The target was citrate lyase subunit gamma, or a portion of it, with the sequence: MIEAGTHEKGDVFVSIEEGKREVIVKSKLERLYGDAIRETVEEVTRGIEAKIVVEDLGALDWVLRARLEAAIRKYGGEKI

The starting binder was a nanobody (VHH), with the sequence: QVQLVESGGGSAQPGGSLRLSCAVSGSITNVIYRGWFRQAPGKQRELVARIKVHGGGKNYADSVKGRFTISRDNGWNTVYLQSNSLKPEDSAVYYCNVLALRSTGFGPDNYWGQGTQVTVSS

This is the structural model for those sequences.
């Protein structure tokens, strides 16, 4: 399991596990921001066959994107 | 500049075999998958097979499982698709693909070869 970010206020915690693609977004602000968060996760992780869990504690869009990128970088391979 | 160069395409009889090769010239960092896609006339491009660079996990389209095998050389310079028990429905242009994190912006992007035609006679 690959992880990035924290569970601190204003951050987001991202985990990636190899397997069939499944995107799970957990946010206490789901009603207000859930669709937007889910859209960003789908965009940034497009093409990755994995279970992706995002636990949002109020992260700005750029923080979310940065944490996703960090998780993907750890998940991916070396340069070829 | 990065280039993906396919080879090994051509014509086959039903039940025959072809071995496709894809060489990468240049350097790509943060590669997630190396793979093969195909596109028949009037259809959308579809995944055939991919291999995860880190860990080596492989995935195949249901339509090719048991017949096609993706592999690579030790240095990841070349990725292969061994295509056995070919059927007319396998006829398509086959594209080599790399999914890697883009150098600017967020998330991965695709690198594509020019394609190689595979034709299986009916």
């Amino acid at each position: 399991m690959i992880e990035a970010g924290t569970h601190e206020k204003g951050d987001v915690f991202v985990s990636i596990e190899e397997g069939k693609r499944e995107v799970i977004v957990k946010s206490k602000l789901e009603r207000l921001y859930g669709d937007a968060i889910r859209e960003t996760v789908e965009e940034v992780t497009r093409g990755i066959e994995a279970k992706i869990v995002v636990e949002d504690l109020g992260a700005l869009d750029w923080v979310l994107r940065a944490r996703l990128e960090a998780a993907i970088r750890k998940y991916g391979g070396e340069k070829i | 500049q990065v280039q993906l160069v396919e080879s090994g395409g051509g014509s086959a009889q039903p039940g025959g075999s072809l071995r496709l090769s894809c060489a990468v010239s240049g350097s790509i960092t943060n590669v997630i998958y190396r793979g093969w896609f195909r596109q028949a006339p009037g259809k959308q491009r579809e995944l055939v097979a991919r291999i995860k660079v880190h860990g080596g996990g492989k995935n195949y389209a249901d339509s090719v499982k048991g017949r096609f095998t993706i592999s690579r050389d030790n240095g990841w310079n070349t990725v292969y698709l061994q295509s056995n028990s070919l059927k007319p429905e396998d006829s398509a242009v086959y594209y080599c693909n790399v999914l890697a994190l883009r150098s600017t912006g967020f998330g991965p992007d695709n690198y594509w070869g020019q394609g190689t035609q595979v034709t299986v006679s009916s």

The site took in helical target residues, including Val44, Arg65, Glu69 and Ile72 to Tyr75, together with Glu18 on a strand and two loops, Arg46 to Glu49 and Gly76 to Ile80. The nanobody's CDR1 loop formed backbone hydrogen bonds with the target's Gly77 and Ile80, CDR2 met its Glu18, Glu49 and Tyr75, and CDR3 lay against the helices and the loop around Ile48. Numbering is sequential along each chain and follows no antibody scheme. All structures, and every gain, loss or absence of change, were computed rather than measured.

The first design carried Lys52Val/Leu101His. Binder Lys52 had rested against target Glu18 and Tyr75, hydrogen bonding to the latter's backbone, while binder Leu101 lay on target Glu69, Ile72 and Arg73. It ranked far lower than the start, and no reliable binding geometry emerged. Valine cannot supply lysine's hydrogen bond and histidine is more polar than leucine, so either mutation could have been responsible.

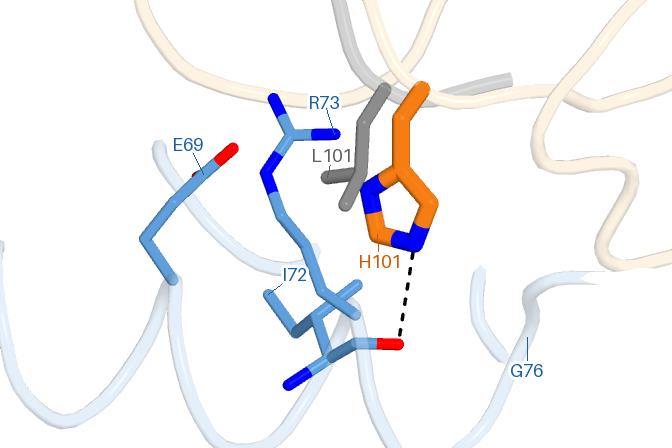
Leu101His beside target Glu69, Ile72 and Arg73, with the old side chain gray, the new one orange and the target's residues blue. Dashes in these pictures mark polar contacts in a single prediction; the discussion ignores those that don't recur across predictions.

Asn30Tyr/Gly107Arg replaced an asparagine that hydrogen bonded to target Arg73 and a glycine whose backbone bonded to target Glu69. Predicted affinity was lower than at the start, and the binder's placement was uncertain. Tyrosine may have lost the bond to the arginine, or a side chain at binder position 107 may have distorted CDR3.

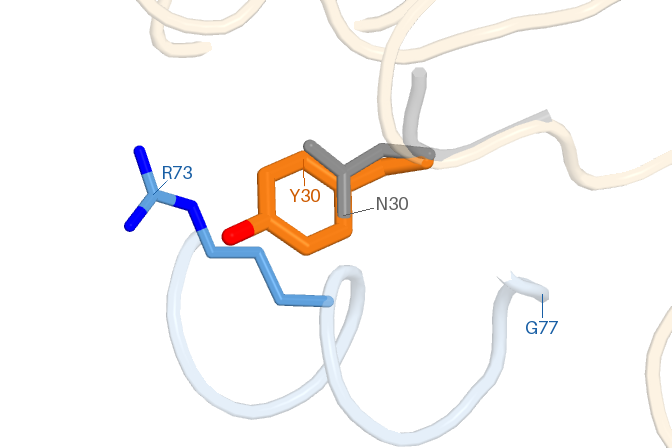
Asn30Tyr with target Arg73 and Gly77.

In Lys52Tyr/Pro108Leu, the lysine beside target Glu18 and Tyr75 changed along with a proline that sat against target Ile48. The calculation strongly disfavored the pair relative to the start and gave no dependable complex. A rigid ring probably could not reproduce lysine's hydrogen bond, and leucine would have removed proline's restraint on the loop.

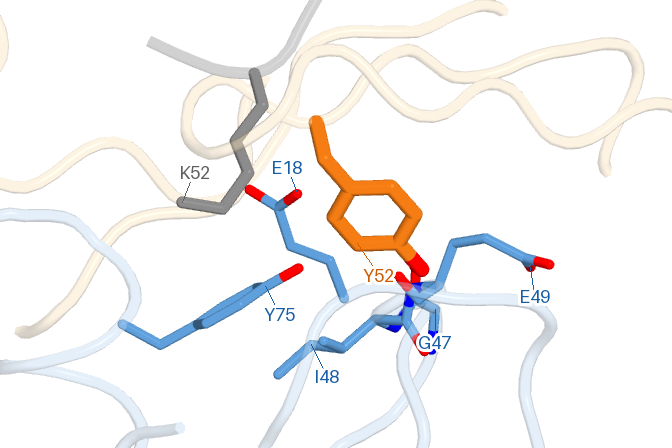
Lys52Tyr among target Glu18, Glu49 and Tyr75.

Asn30Ser/Gly107Leu returned to the binder residues that hydrogen bonded to target Arg73 and Glu69. This design ranked lower than the start, with its contacts unresolved. Serine may have been too short to replace asparagine, and leucine, like arginine before it, may have been awkward where the loop had used glycine.

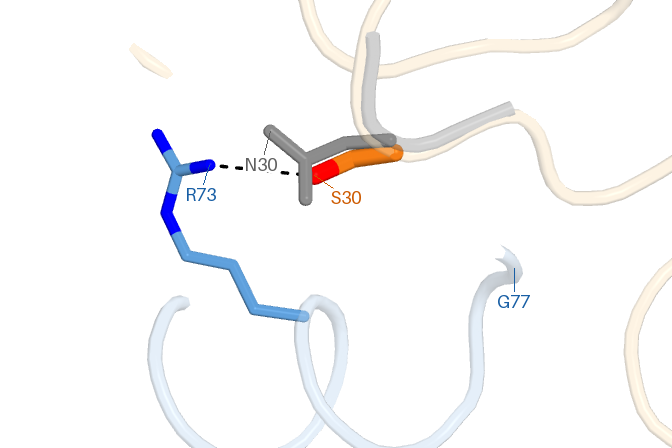
Asn30Ser near target Arg73 and Gly77.

Lys52Tyr/Leu101Ile altered the lysine bonded to the backbone of target Tyr75 and the leucine lying across target Glu69, Ile72 and Arg73. Predicted affinity fell far below that of the start, and the binder could not be placed reliably. The recurrence of tyrosine cast suspicion on binder position 52, although isoleucine's different branching might also have fitted the helix poorly.

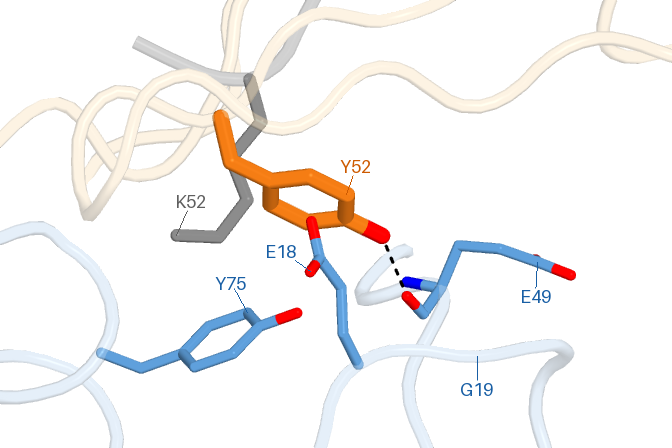
Lys52Tyr with target Glu18, Gly19, Glu49 and Tyr75.

Ile28Arg/Ile32Arg put two charges into CDR1. Binder Ile28 had paired through its backbone with target Ile80, and binder Ile32 had nestled among target Ile48, Ile72 and Tyr75. Against the start, the pair was predicted to be strongly deleterious. No trustworthy arrangement was found, but forcing a charge into that hydrophobic cluster was a plausible cause.

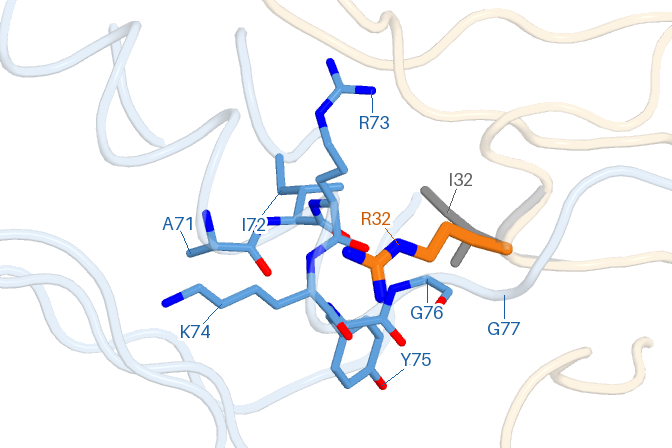
Ile32Arg, laid onto the earlier design's pose, beside target Ile72, Arg73 and Tyr75.

Ser27Asn/Ile32Gly removed the same isoleucine side chain from among target Ile48, Ile72 and Tyr75, and replaced a serine bonded to the backbone of target Ile80. It ranked far below the start and yielded no clear binding mode. Both glycine and arginine sacrificed a compact hydrophobic group at binder position 32, suggesting that one was needed, though neither was tested alone.

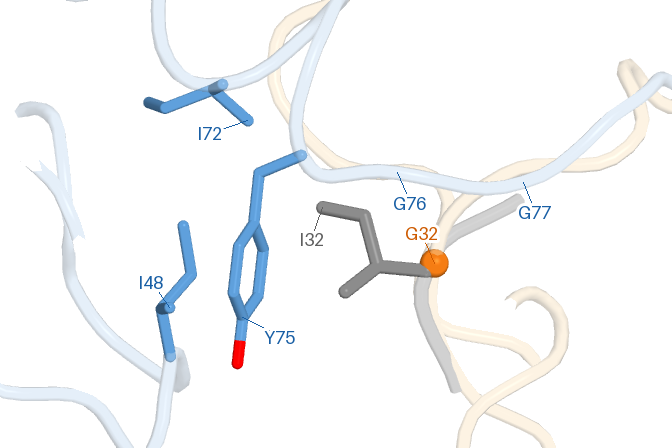
Ile32Gly, superimposed on the earlier design's pose, with target Ile48, Ile72 and Tyr75.

Gly57Ser/Thr104Lys changed a glycine that only grazed target Glu18 and a threonine with no lasting target contact. The pair ranked higher than the start and became the best design so far. Binder Ser57 now hydrogen bonded to target Glu18, while binder Lys104 found no steady partner. Elsewhere, binder Pro108 gained contact with target Thr45, and binder Arg102 came near the like charge of target Arg46. The new hydrogen bond was the simplest explanation, but the two mutations were not separated.

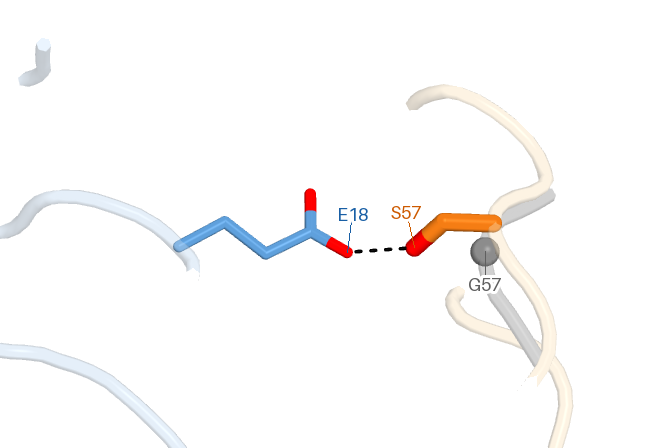
Gly57Ser next to target Glu18.

On this new background, Ser27Thr/Pro108Gly replaced a serine that now only brushed target Lys79 and Ile80, and the proline resting on target Thr45 and Ile48. The mutations were expected to hurt badly, and the complex was poorly defined. Glycine, like leucine earlier, may have loosened a loop that proline held in shape.

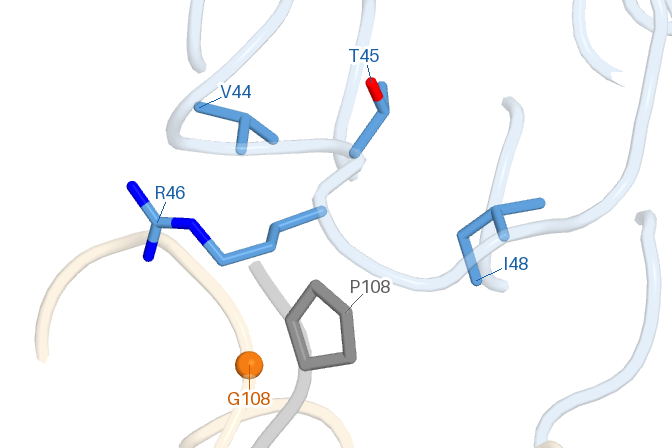
Pro108Gly with target Val44, Thr45, Arg46 and Ile48.

Ser27Asp/His54Asn changed the same serine near target Lys79, plus a histidine lying against target Gly76. Predicted affinity was higher than for the best design so far, and both mutations were carried forward. Binder Asp27 formed a salt bridge with target Lys79. Binder Asn54 stayed against target Gly76 and hydrogen bonded to the backbones of target Lys74, Tyr75 and Gly76, although binder Pro108 lost its contact with target Thr45. A small amide suits the exposed backbone at a helix end, so those bonds, the charge pair or both may have helped.

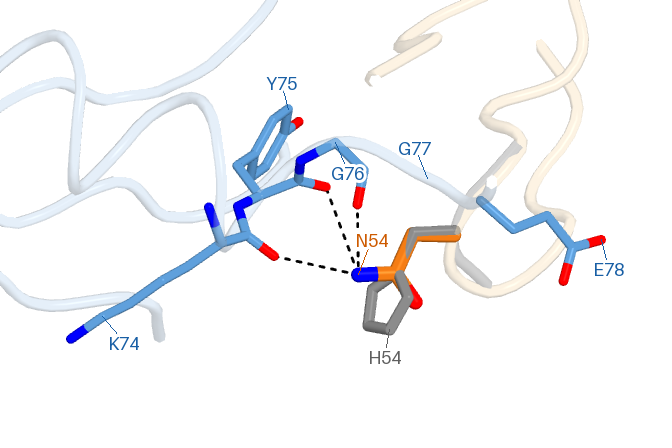
His54Asn alongside target Lys74, Tyr75 and Gly76.

Ser57Tyr/Leu101Gln exchanged the serine bonded to target Glu18 and the leucine covering target Glu69, Ile72 and Arg73. It ranked far lower than the best design so far, with no settled geometry. Tyrosine probably placed its hydroxyl too far out to mimic serine, and glutamine may have matched the helix's nonpolar atoms less well than leucine.

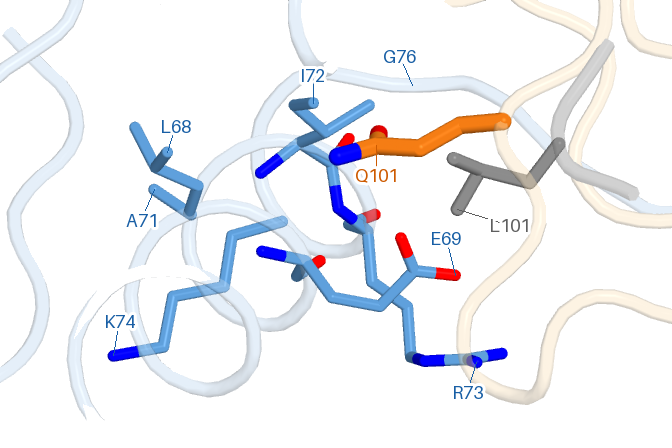
Leu101Gln, laid onto the earlier design's pose, with target Glu69, Ile72 and Arg73.

Lys52Arg/Phe106Gln involved the lysine contacting target Glu18 and Tyr75 and a phenylalanine lying on target Val44, Arg65 and Glu69. The pair was predicted to be neutral and was not kept. Binder Arg52 preserved the packing and hydrogen bond with target Tyr75 and formed a salt bridge with target Glu18. In CDR3, the aromatic contacts and Gly107's bond to target Glu69 disappeared. Instead, the backbones of binder Gln106 and Pro108 bonded to target Arg46, and that of binder Gly105 to target Arg65. Gains and losses may have cancelled.

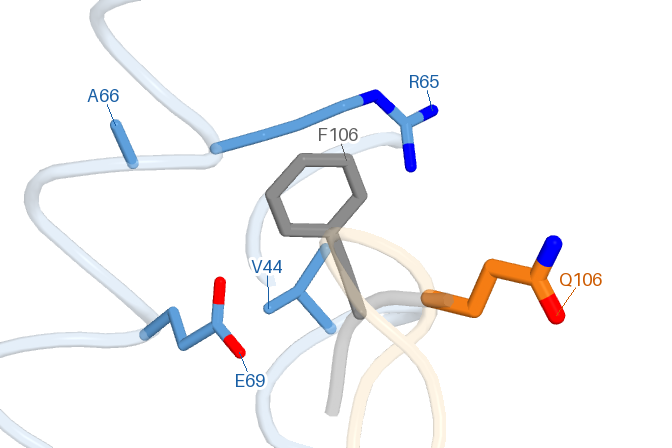
Phe106Gln among target Val44, Arg65, Ala66 and Glu69.

Asn30Asp/Tyr33Phe altered the asparagine bonded to target Arg73 and a tyrosine bonded to the backbone of target Glu49. Predicted affinity dropped far below that of the best design so far, and no new contacts could be assigned. Phenylalanine lacks the hydroxyl needed for that backbone bond, a likely cost, although aspartate might also have contributed despite the nearby positive charge.

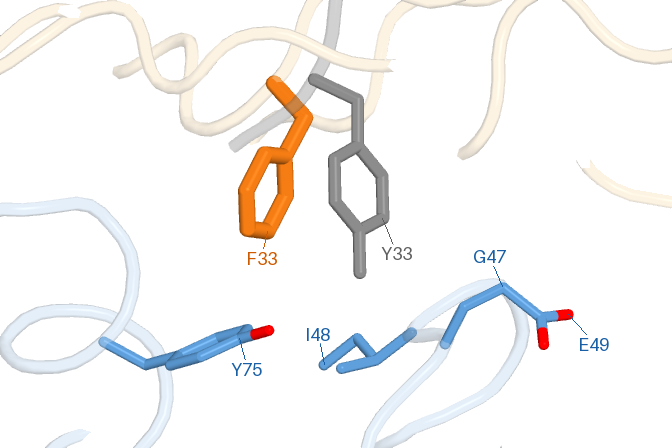
Tyr33Phe beside target Gly47, Ile48, Glu49 and Tyr75.

In Tyr33Ile/Gly105Ser, the tyrosine bonded to target Glu49 changed together with a glycine that skimmed target Glu69. The calculation heavily disfavored this design and left its orientation in doubt. Loss of the tyrosine hydroxyl again offered an explanation, with reduced CDR3 flexibility another possibility.

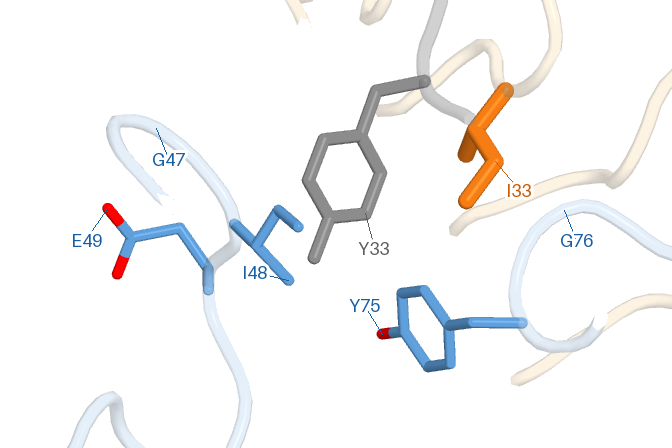
Tyr33Ile near target Ile48, Glu49 and Tyr75.

Lys52Tyr/Ser57Arg replaced two binder residues that contacted target Glu18, the lysine also bonding to target Tyr75. It ranked far lower than the best design so far and had no credible docking geometry. Arginine might have complemented the glutamate's charge, but two bulkier side chains may have crowded this corner and broken the existing hydrogen bonds.

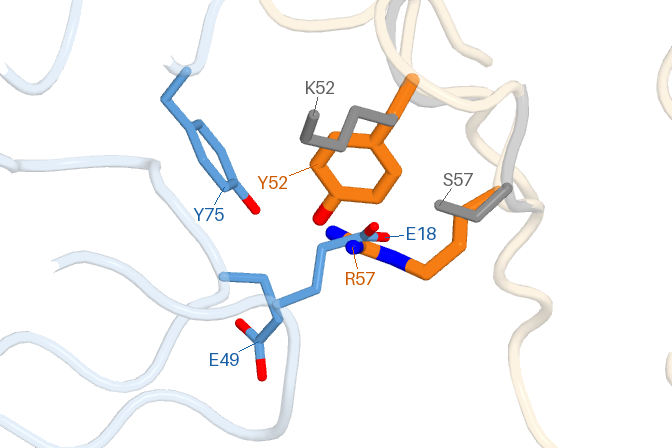
Lys52Tyr/Ser57Arg, overlaid on the earlier design's pose, with target Glu18, Glu49 and Tyr75.

Arg50Lys/Pro108Tyr changed an arginine by then in only marginal contact with target Gly47 and Glu49, and the proline against target Ile48. The pair was predicted to be highly deleterious, and the interface could not be modelled with confidence. Because lysine conserved the charge and other replacements of this proline had also accompanied large losses, the proline seemed the likelier cause.

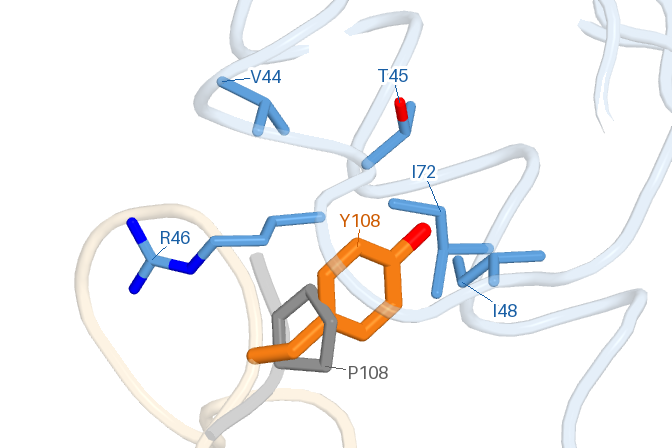
Pro108Tyr, laid onto the earlier design's pose, near target Val44, Ile48 and Ile72.

Arg34Gln/Leu99Phe replaced an arginine resting against target Ile80 and a leucine against target Gly47. The calculation favored it over the best design so far, and both mutations were retained. Binder Gln34 kept the contact with target Ile80, while binder Phe99 reached target Ile48 as well as Gly47. Broader nonpolar coverage, removal of a charge beside an isoleucine, or both could have explained the gain.

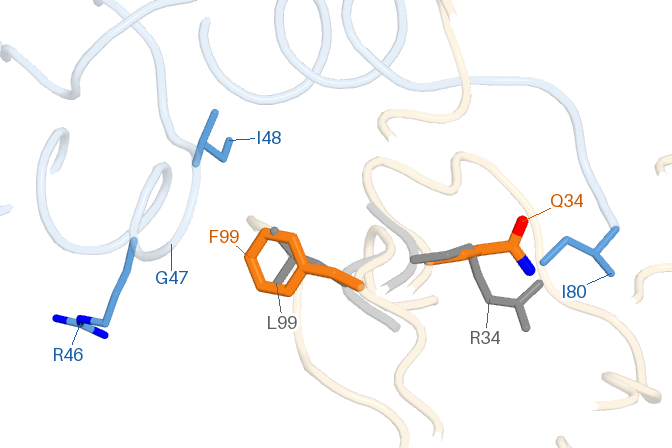
Arg34Gln/Leu99Phe with target Gly47, Ile48 and Ile80.

Tyr33Lys/Arg50His exchanged the tyrosine bonded to the backbone of target Glu49 and the arginine at the fringe of target Gly47 and Glu49. Predicted affinity was far lower than for the best design so far. Binder Lys33 merely grazed target Gly47, and binder His50 had no stable partner. Binder Lys52 traded packing against target Glu18 for a salt bridge and lost hold of target Tyr75, suggesting that the disturbance had spread to neighboring contacts.

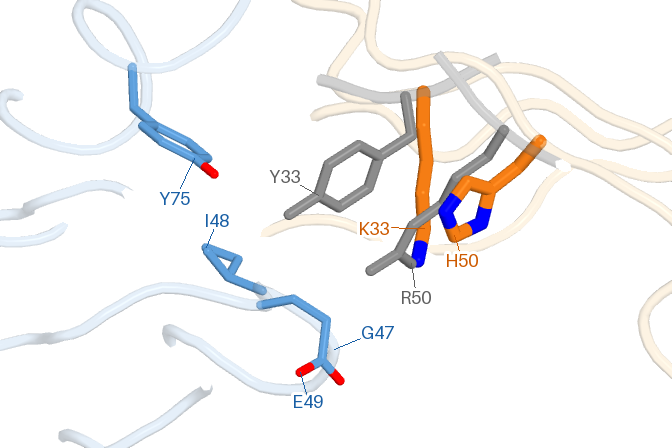
Tyr33Lys/Arg50His among target Gly47, Ile48, Glu49 and Tyr75.

Tyr33Glu/Gly105Asp substituted acids for the tyrosine bonded to target Glu49 and the glycine lightly touching target Glu69. The mutations were expected to hurt severely, and no convincing complex emerged. Besides removing the tyrosine's hydrogen bond, they probably placed a negative charge near each of those glutamates.

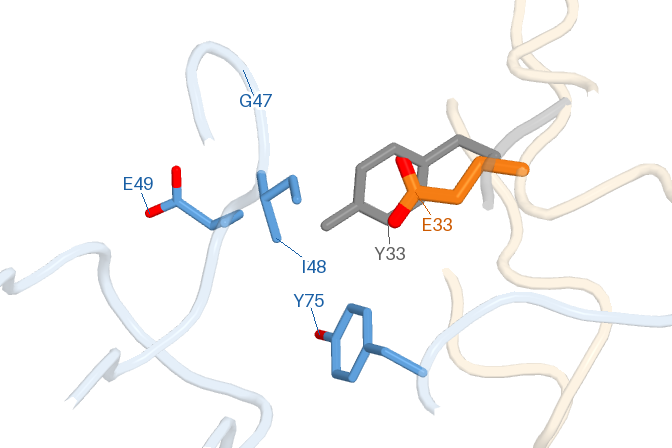
Tyr33Glu, superimposed on the earlier design's pose, with target Ile48, Glu49 and Tyr75.

The best design overall carried Ser27Asp/Arg34Gln/His54Asn/Gly57Ser/Leu99Phe/Thr104Lys. It ranked far higher than the start, and its interface was predicted with confidence. Its sequence was: QVQLVESGGGSAQPGGSLRLSCAVSGDITNVIYQGWFRQAPGKQRELVARIKVNGGSKNYADSVKGRFTISRDNGWNTVYLQSNSLKPEDSAVYYCNVFALRSKGFGPDNYWGQGTQVTVSS

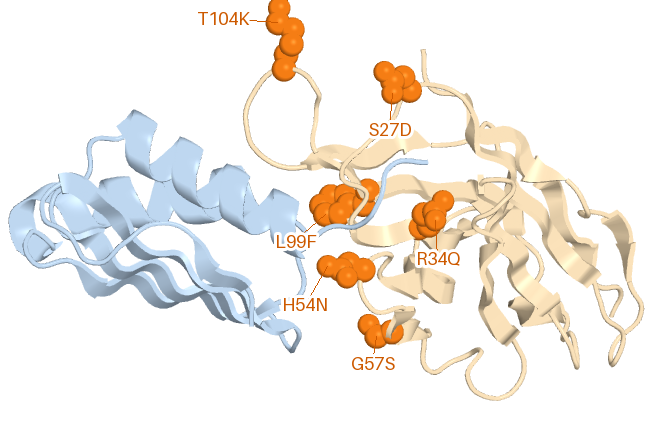
The whole final complex, with the target pale blue, the binder pale orange and the side chains that differ from the start as orange spheres.

The predictions favored a binder that paired its CDR1 backbone, at Ile28 and Val31, with the target's tail and covered the surface around target Ile48 and Ile72 with nonpolar side chains. Binder Ile32, Leu101 and Pro108 supplied compact packing there, and Phe99 extended it. Around this core, the favored binder residues made specific hydrogen bonds: Tyr33 to the backbone of target Glu49, a long basic residue at 52 to the backbone of target Tyr75, Asn54 to the helix end, and Ser57 to target Glu18. Binder Asp27 and Lys104 had less certain roles, since neither appeared among the final contacts, and Phe106 proved replaceable in one combination.

The calculation disfavored designs that replaced binder Tyr33 or Pro108, put valine or tyrosine at 52, charged or removed the side chain at 32, reshaped Leu101, enlarged Ser57, or changed Asn30 and Gly107 together. Because every mutation came with a partner, these preferences were inferences, firmest where the same position fared poorly in several different pairings.